# Refining a minibinder against a bacterial stage 0 sporulation protein A homolog

Target sequence: MPKKKIMVIDDNKEFLEELQEMLNLTGYDTVVFSDGTSALKMVSKIKPDVILLDLKLGKKSGFHVASELKRFRKTANIPIIGMTGFYVEKEHAKRMNTVGVKTFLIKPFDSSEAIAKIKAVLKKKK

Starting binder sequence: QPPEGRTFLSRHSAARSPEERRRIRAEAVARYAQYFFGSPSPANRAAVERFFDRWMARYDALLRQ

Folding the sequences together gives this model.
Amino acid sequence: MPKKKIMVIDDNKEFLEELQEMLNLTGYDTVVFSDGTSALKMVSKIKPDVILLDLKLGKKSGFHVASELKRFRKTANIPIIGMTGFYVEKEHAKRMNTVGVKTFLIKPFDSSEAIAKIKAVLKKKK
Amino acid sequence: QPPEGRTFLSRHSAARSPEERRRIRAEAVARYAQYFFGSPSPANRAAVERFFDRWMARYDALLRQ
Repeated sequence: MPKKKIMVIDDNKEFLEELQEMLNLTGYDTVVFSDGTSALKMVSKIKPDVILLDLKLGKKSGFHVASELKRFRKTANIPIIGMTGFYVEKEHAKRMNTVGVKTFLIKPFDSSEAIAKIKAVLKKKK
Repeated sequence: QPPEGRTFLSRHSAARSPEERRRIRAEAVARYAQYFFGSPSPANRAAVERFFDRWMARYDALLRQ
């Protein structure tokens, strides 16, 4: 079977490379973006099976990226796992729920937690 | 402020001495504490140390497969 494709969006390039390497070793095909604008331009071409989305992307909020992904038919059904900071307020989680992001990882998270969440969202897509 | 996109894992595993390995780890712990928590306080650095231990253990296990 072809490898499942993971897109990761996070403004920390070192963490992106660490996560990409770990997910690739686990058996995924992982592409990374350090900003939401570049990710949004490429998502329809890449056609990822899962998106891991940092909820805080420098000046652009993860909410805007999630809203754009859910707005378009070609990308609206791609499952999104939010990556959130340890001290993220309940308000941010509620806002993301309004656009359909209901699965989250709290940084710092173990790689096993990330893999379990990815497997869970992929299972629903079968 | 890269080093050229090289990961903590790759730099740590390529280190040629225990003291260089310790320096690489300490610098990365400070960077990730800033990234994850917004400050490199001792408590935040301790949390990153635990994250690195688990991340490295998983990485090593996957390489053996």

The site on the target, a stage 0 sporulation protein A homolog, combined a helix bearing acidic E14, E17, E18 and E21 and nonpolar F15, L19, M22 and L25 with a neighboring stretch from K107 to S112. The 65-residue binder approached it with an N-terminal loop and three helices. All structures and outcomes here were computed, with predicted complexes assessed at the interface, and none were measured. Each candidate was built from and compared with the parent, the best design at that point. Substitutions always refer to the binder.

## Candidate 1

T7S/F36E was predicted to be severely damaging, and no reliable binding pose emerged. In the parent, T7 of the N-terminal loop lay against target E17 and E18, while F36 of helix 2 rested on target F15, K107 and P108. Burying a carboxylate in place of that ring was probably costly, although the loss of threonine's methyl group may have contributed.

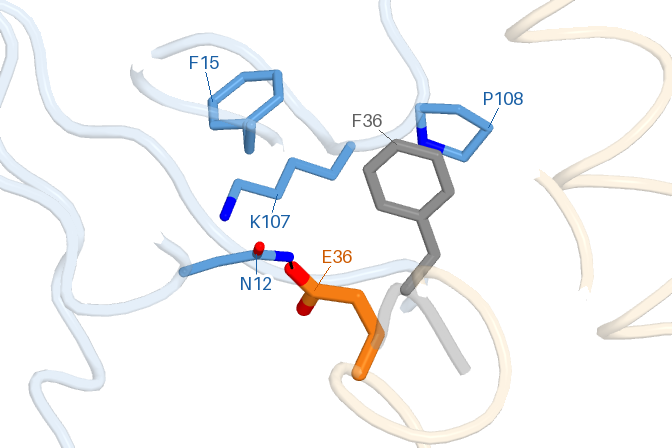
F36E beside target F15, K107 and P108, with the old side chain gray, the new one orange and target residues blue. Here and below, any dashes link polar atoms that lie close in one sampled model; the text counts only contacts that most of the models share.

## Candidate 2

With Y35H/Y59F, the modelled interaction got weaker. Y35 of helix 2 had hydrogen-bonded to target D10 and K107; the shorter histidine kept only the K107 bond. In helix 3, F59 still packed against target E21 and L25 and added M22, but lacked the hydroxyl that had bonded to E21. Either missing bond could have accounted for the decline.

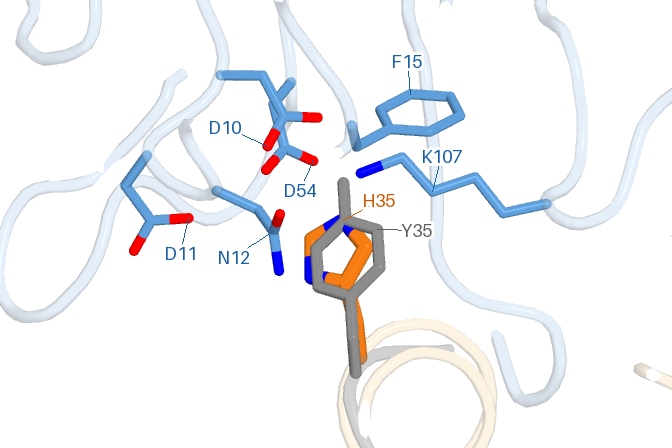
Y35H among target D10, N12, F15 and K107.

## Candidate 3

E4S/F51W was predicted to stabilize the complex. Loop residue E4 had made no lasting contact, whereas serine hydrogen-bonded to target E21 through both backbone and side chain. In helix 3, F51 had rested on target P108 and F109. Tryptophan covered P108 and F15, and its ring NH could donate a hydrogen bond to the F109 backbone. Both substitutions plausibly helped, and this candidate became the parent.

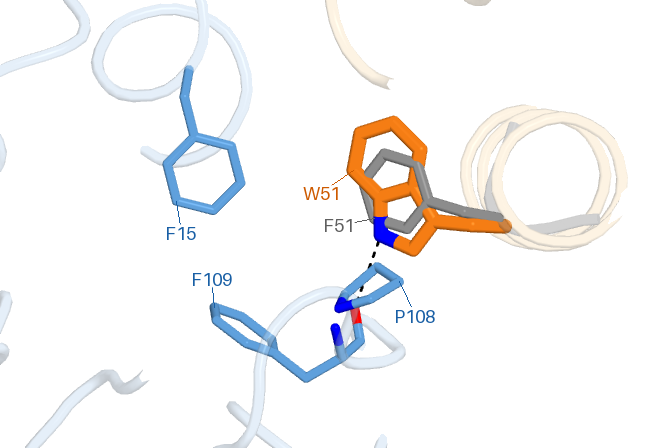
F51W next to target F15, P108 and F109.

## Candidate 4

T7R/L9N/R31K/W51F was predicted to destabilize the complex substantially. R7 bonded to target E18 through its backbone but lost threonine's packing and its hydrogen bond to target E21. At the start of helix 1, N9 gave up leucine's hold on target E18, and F51 lost the bond to the target F109 backbone. K31 of helix 2 preserved the salt bridge to target E14, so the damage probably arose among the other three substitutions.

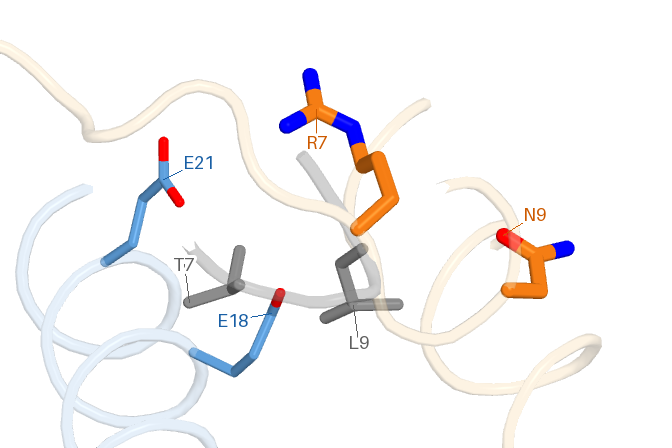
T7R and L9N near target E18 and E21, with the old binder superimposed on the new pose.

## Candidate 5

R6K/H12V/S13Y/Y32F was predicted to be tolerated, with no clear gain. Loop residue K6 lay against target E17, which arginine had only grazed, and positions 12 and 13 of helix 1 made no stable contact. In helix 2, F32 lost tyrosine's hydrogen bonds to the target backbone and its contact with target E18, but still covered target E14 and F15. The hydroxyl therefore seemed dispensable.

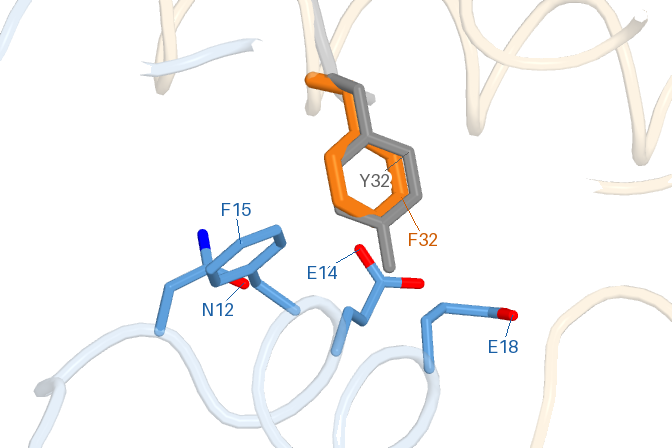
Y32F in candidate 5, alongside target E14, F15 and E18.

## Candidate 6

The modelled interaction got stronger with Y32F/R58E/L63M. F32 again lacked the hydroxyl's bonds, but this time stayed against target E14, F15 and E18. In helix 3, E58 touched target M22 and M63 touched target L25, just as their predecessors had. These contacts did not explain the gain. All three substitutions passed into the new parent.

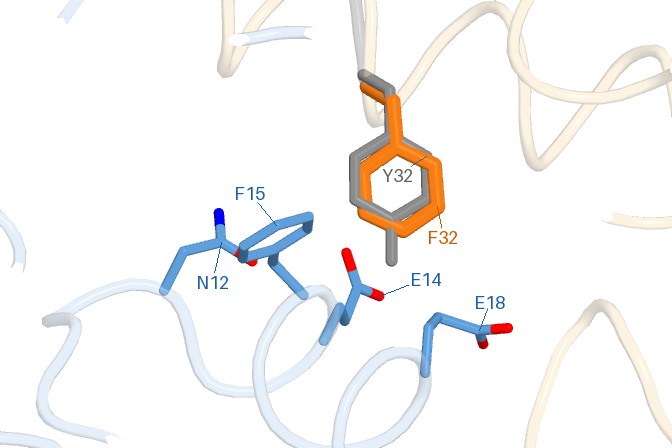
Y32F in candidate 6, with target E14, F15 and E18.

## Candidate 7

Q34V/A47R left the predicted interaction essentially unchanged. Position 34 of helix 2 had no persistent target contact with either side chain. In helix 3, the long R47 reached target Y87 and formed a hydrogen bond unavailable to alanine. Such peripheral bonds compete with water, which may explain why the parent was not displaced.

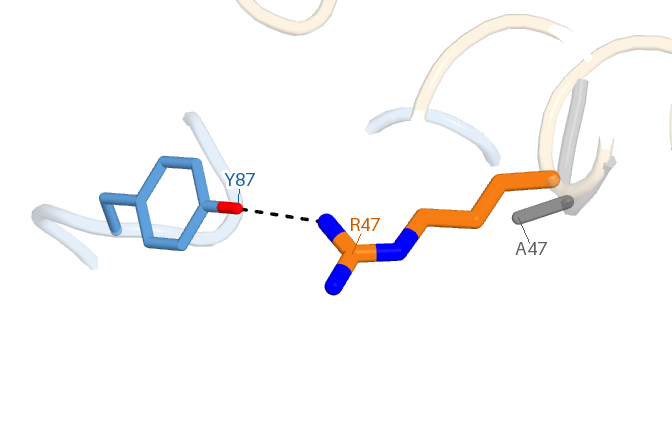
A47R and target Y87.

## Candidate 8

P2K/A30R was predicted to be neutral. Neither position 2, in the N-terminal loop, nor position 30, in helix 2, engaged the target before or after. Binder R31 gained some packing against target E14, but extra positive charge away from the acidic site brought no evident benefit.

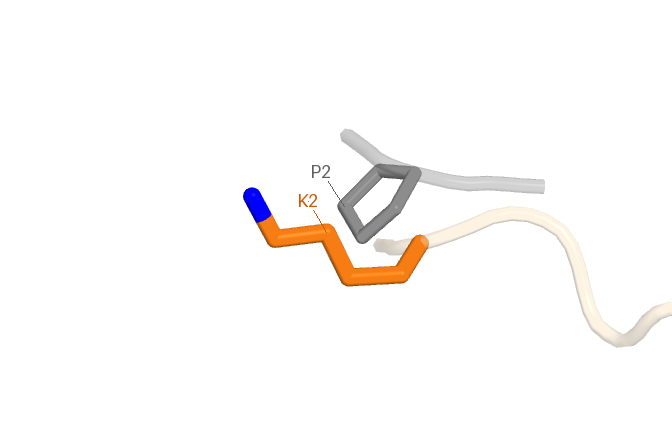
P2K, with no target residue close enough to be drawn.

## Candidate 9

F8K/F37L was predicted to be damaging. K8 of helix 1 kept the backbone bond to target E18 and traded phenylalanine's packing there for a salt bridge and packing with target E17. Nearby, binder S4 lost its bonds to target E21. In helix 2, the smaller L37 only brushed target P108, on which F37 had rested. The new ion pair apparently could not offset these losses.

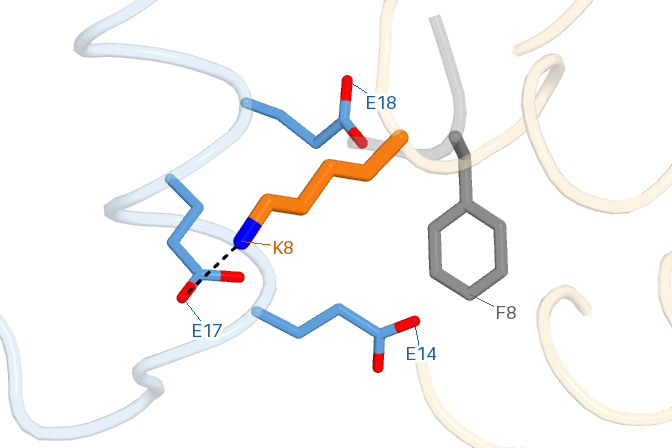
F8K near target E14, E17 and E18.

## Candidate 10

The modelled interaction was about the same after A26D/S41T/R50A/D60R. These positions, in helix 2, the following loop and helix 3, had no regular contact with the target in either design. Even a charge reversal was accommodated, as was the loss of binder L9's packing against target E18. The parent was retained.

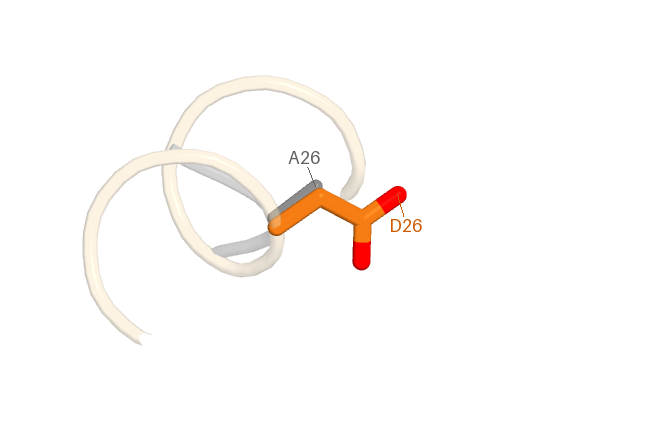
A26D, which lies too far from the target for any of its residues to appear.

## Candidate 11

P3Y/T7K/N44V/W55S was predicted to be highly destabilizing, and the binder could not be placed with confidence. In the parent, W55 of helix 3 spanned target E18, L19, M22, D110 and S111 and bonded to the F109 backbone. Serine could hardly have filled that space. Replacing T7, which bonded to target E21, may also have mattered, whereas loop residue P3 and helix 3 residue N44 had offered little or no contact.

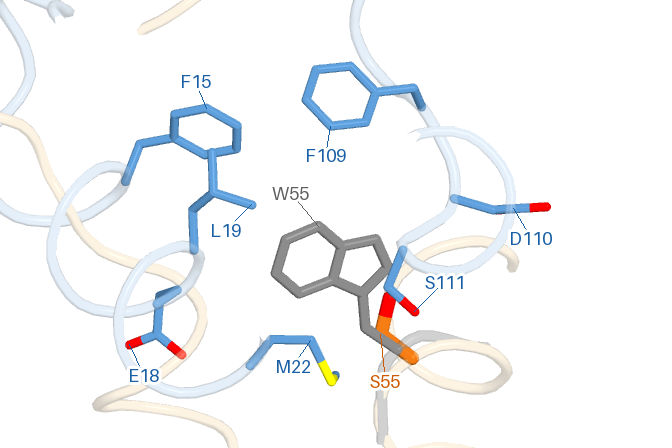
W55S amid target L19, M22, D110 and S111, with the variant superimposed on the parent's pose.

## Candidate 12

S10G/P40A was predicted to be tolerated without improving on the parent. S10 of helix 1 had only skimmed target E21, and glycine lost that touch. Position 40, in the loop after helix 2, made no contact as proline or alanine. Neither original side chain appeared important to the interface.

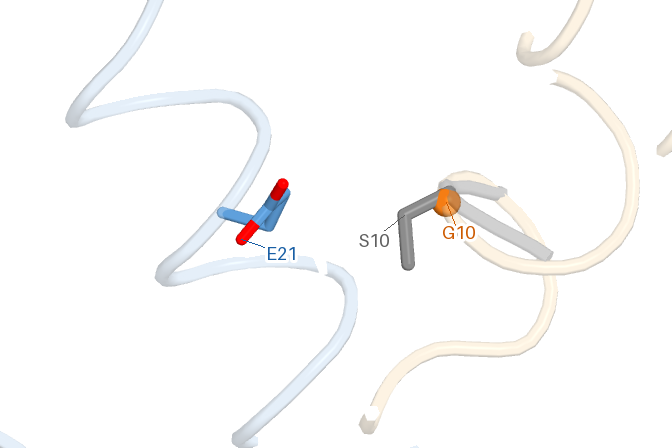
S10G in the vicinity of target E21.

## Candidate 13

W51I/Y59F/L62R made the modelled interaction much weaker, leaving no dependable pose. All three positions lay in helix 3. Isoleucine lacked W51's broad ring over target F15 and P108 and its donor for the F109 backbone. F59 could not bond to target E21, and arginine put a charge where L62 had met target L25. The individual costs could not be separated.

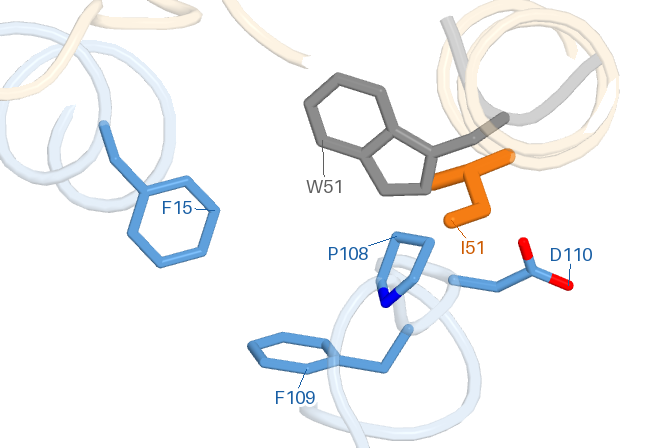
W51I by target F15, P108 and F109, with the variant overlaid on the parent's pose.

## Candidate 14

L9V/I24V/S41T/M56I was predicted to be advantageous. V9 retained leucine's backbone bond and packing with target E18, while V24 in helix 2, T41 in the loop and I56 in helix 3 remained out of contact. Elsewhere, binder F8 shifted its packing from target E18 to E14, and binder W55 exchanged its bond to the target F109 backbone for one to E18. A subtle repacking of the binder may have been responsible, but no single substitution could be credited. This candidate became the parent.

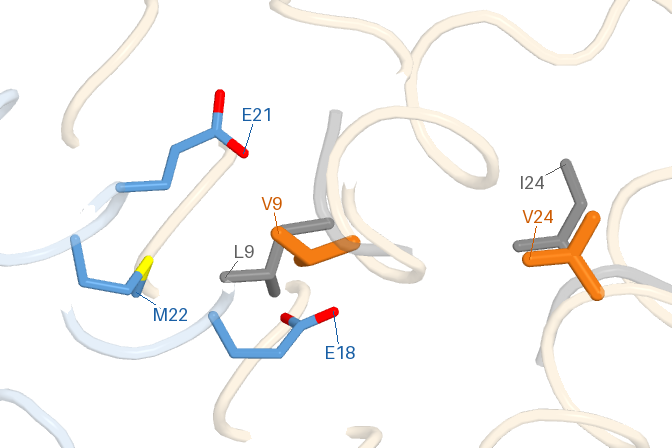
L9V and I24V, shown with target E18, E21 and M22.

## Candidate 15

Y35G/F37W/R54Y was predicted to destabilize the complex severely. Glycine, which also tends to loosen helices, removed Y35's bonds to target D10 and K107 and nearly all its packing. W37 lay against target K107 and P108, whereas the parent's F37 had touched Y87. In helix 3, Y54 still met target D110 but could not form arginine's salt bridge. The losses at 35 and 54 were the likeliest causes.

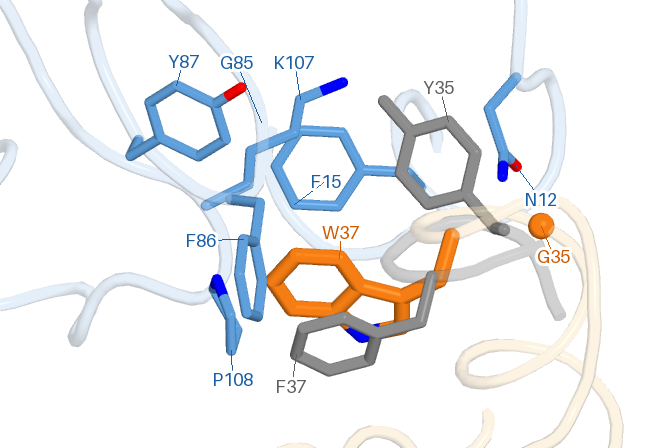
Y35G and F37W with target N12, F15, Y87, K107 and P108.

## Candidate 16

Under R31K/W55F, the modelled interaction got weaker. K31 scarcely reached target E14, arginine's salt-bridge partner, although lysine had made that bridge in candidate 4. F55 kept packing against target E18, M22 and S111, but lost L19, D110 and the hydrogen bond to E18. The smaller ring probably filled the site less well, though both substitutions may have contributed.

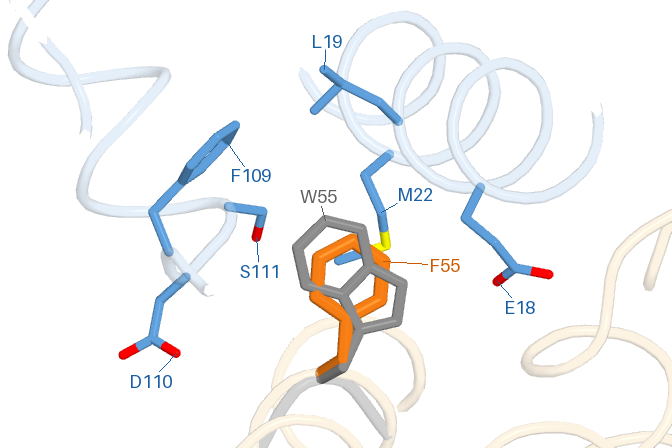
W55F among target E18, L19, M22, D110 and S111.

## The final design

Candidate 14 was the best overall, carrying E4S/L9V/I24V/Y32F/S41T/F51W/M56I/R58E/L63M. Its interface was modelled with confidence, and its predicted interaction was far stronger than that of the starting binder. In this model, binder E58 hydrogen-bonded to target S111 and S112, despite lying near the like-charged D110.

Final binder sequence: QPPSGRTFVSRHSAARSPEERRRVRAEAVARFAQYFFGSPTPANRAAVERWFDRWIAEYDALMRQ

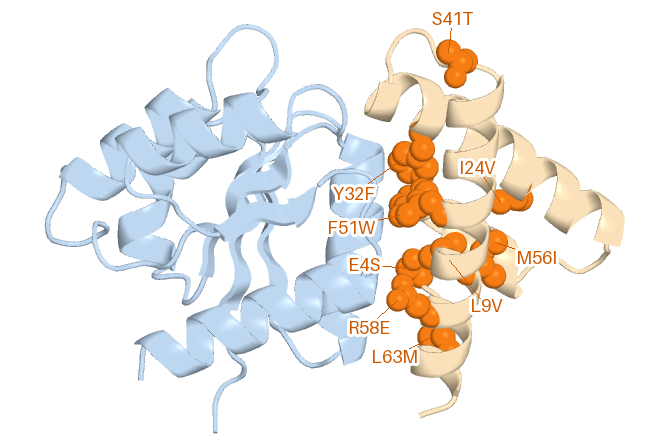
The final complex, with the target pale blue, the binder pale orange and side chains that differ from the start as orange spheres.

## What the target wants from a binder

Because substitutions were tested in groups, preferences at single positions remained inferences. The predictions favored an aromatic center: binder F32 and F36 over target F15, W51 on target P108 with a bond to the F109 backbone, and W55 against target L19 and M22. They also favored Y35, long enough to bond to target D10 and K107, and Y59, L62 and M63 around target L25.

At the acidic margin, the predictions favored small hydroxyl-bearing residues at binder positions 4 and 7 for target E21, and nonpolar residues at 8 and 9 whose backbones bonded to target E18. Binder R31 and R54 supplied salt bridges to target E14 and D110.

The changes to avoid, according to the models, were shrinking the central aromatic residues, placing charges on nonpolar contacts and putting long basic side chains at binder position 7. Adding positive charge outside the interface brought no predicted advantage.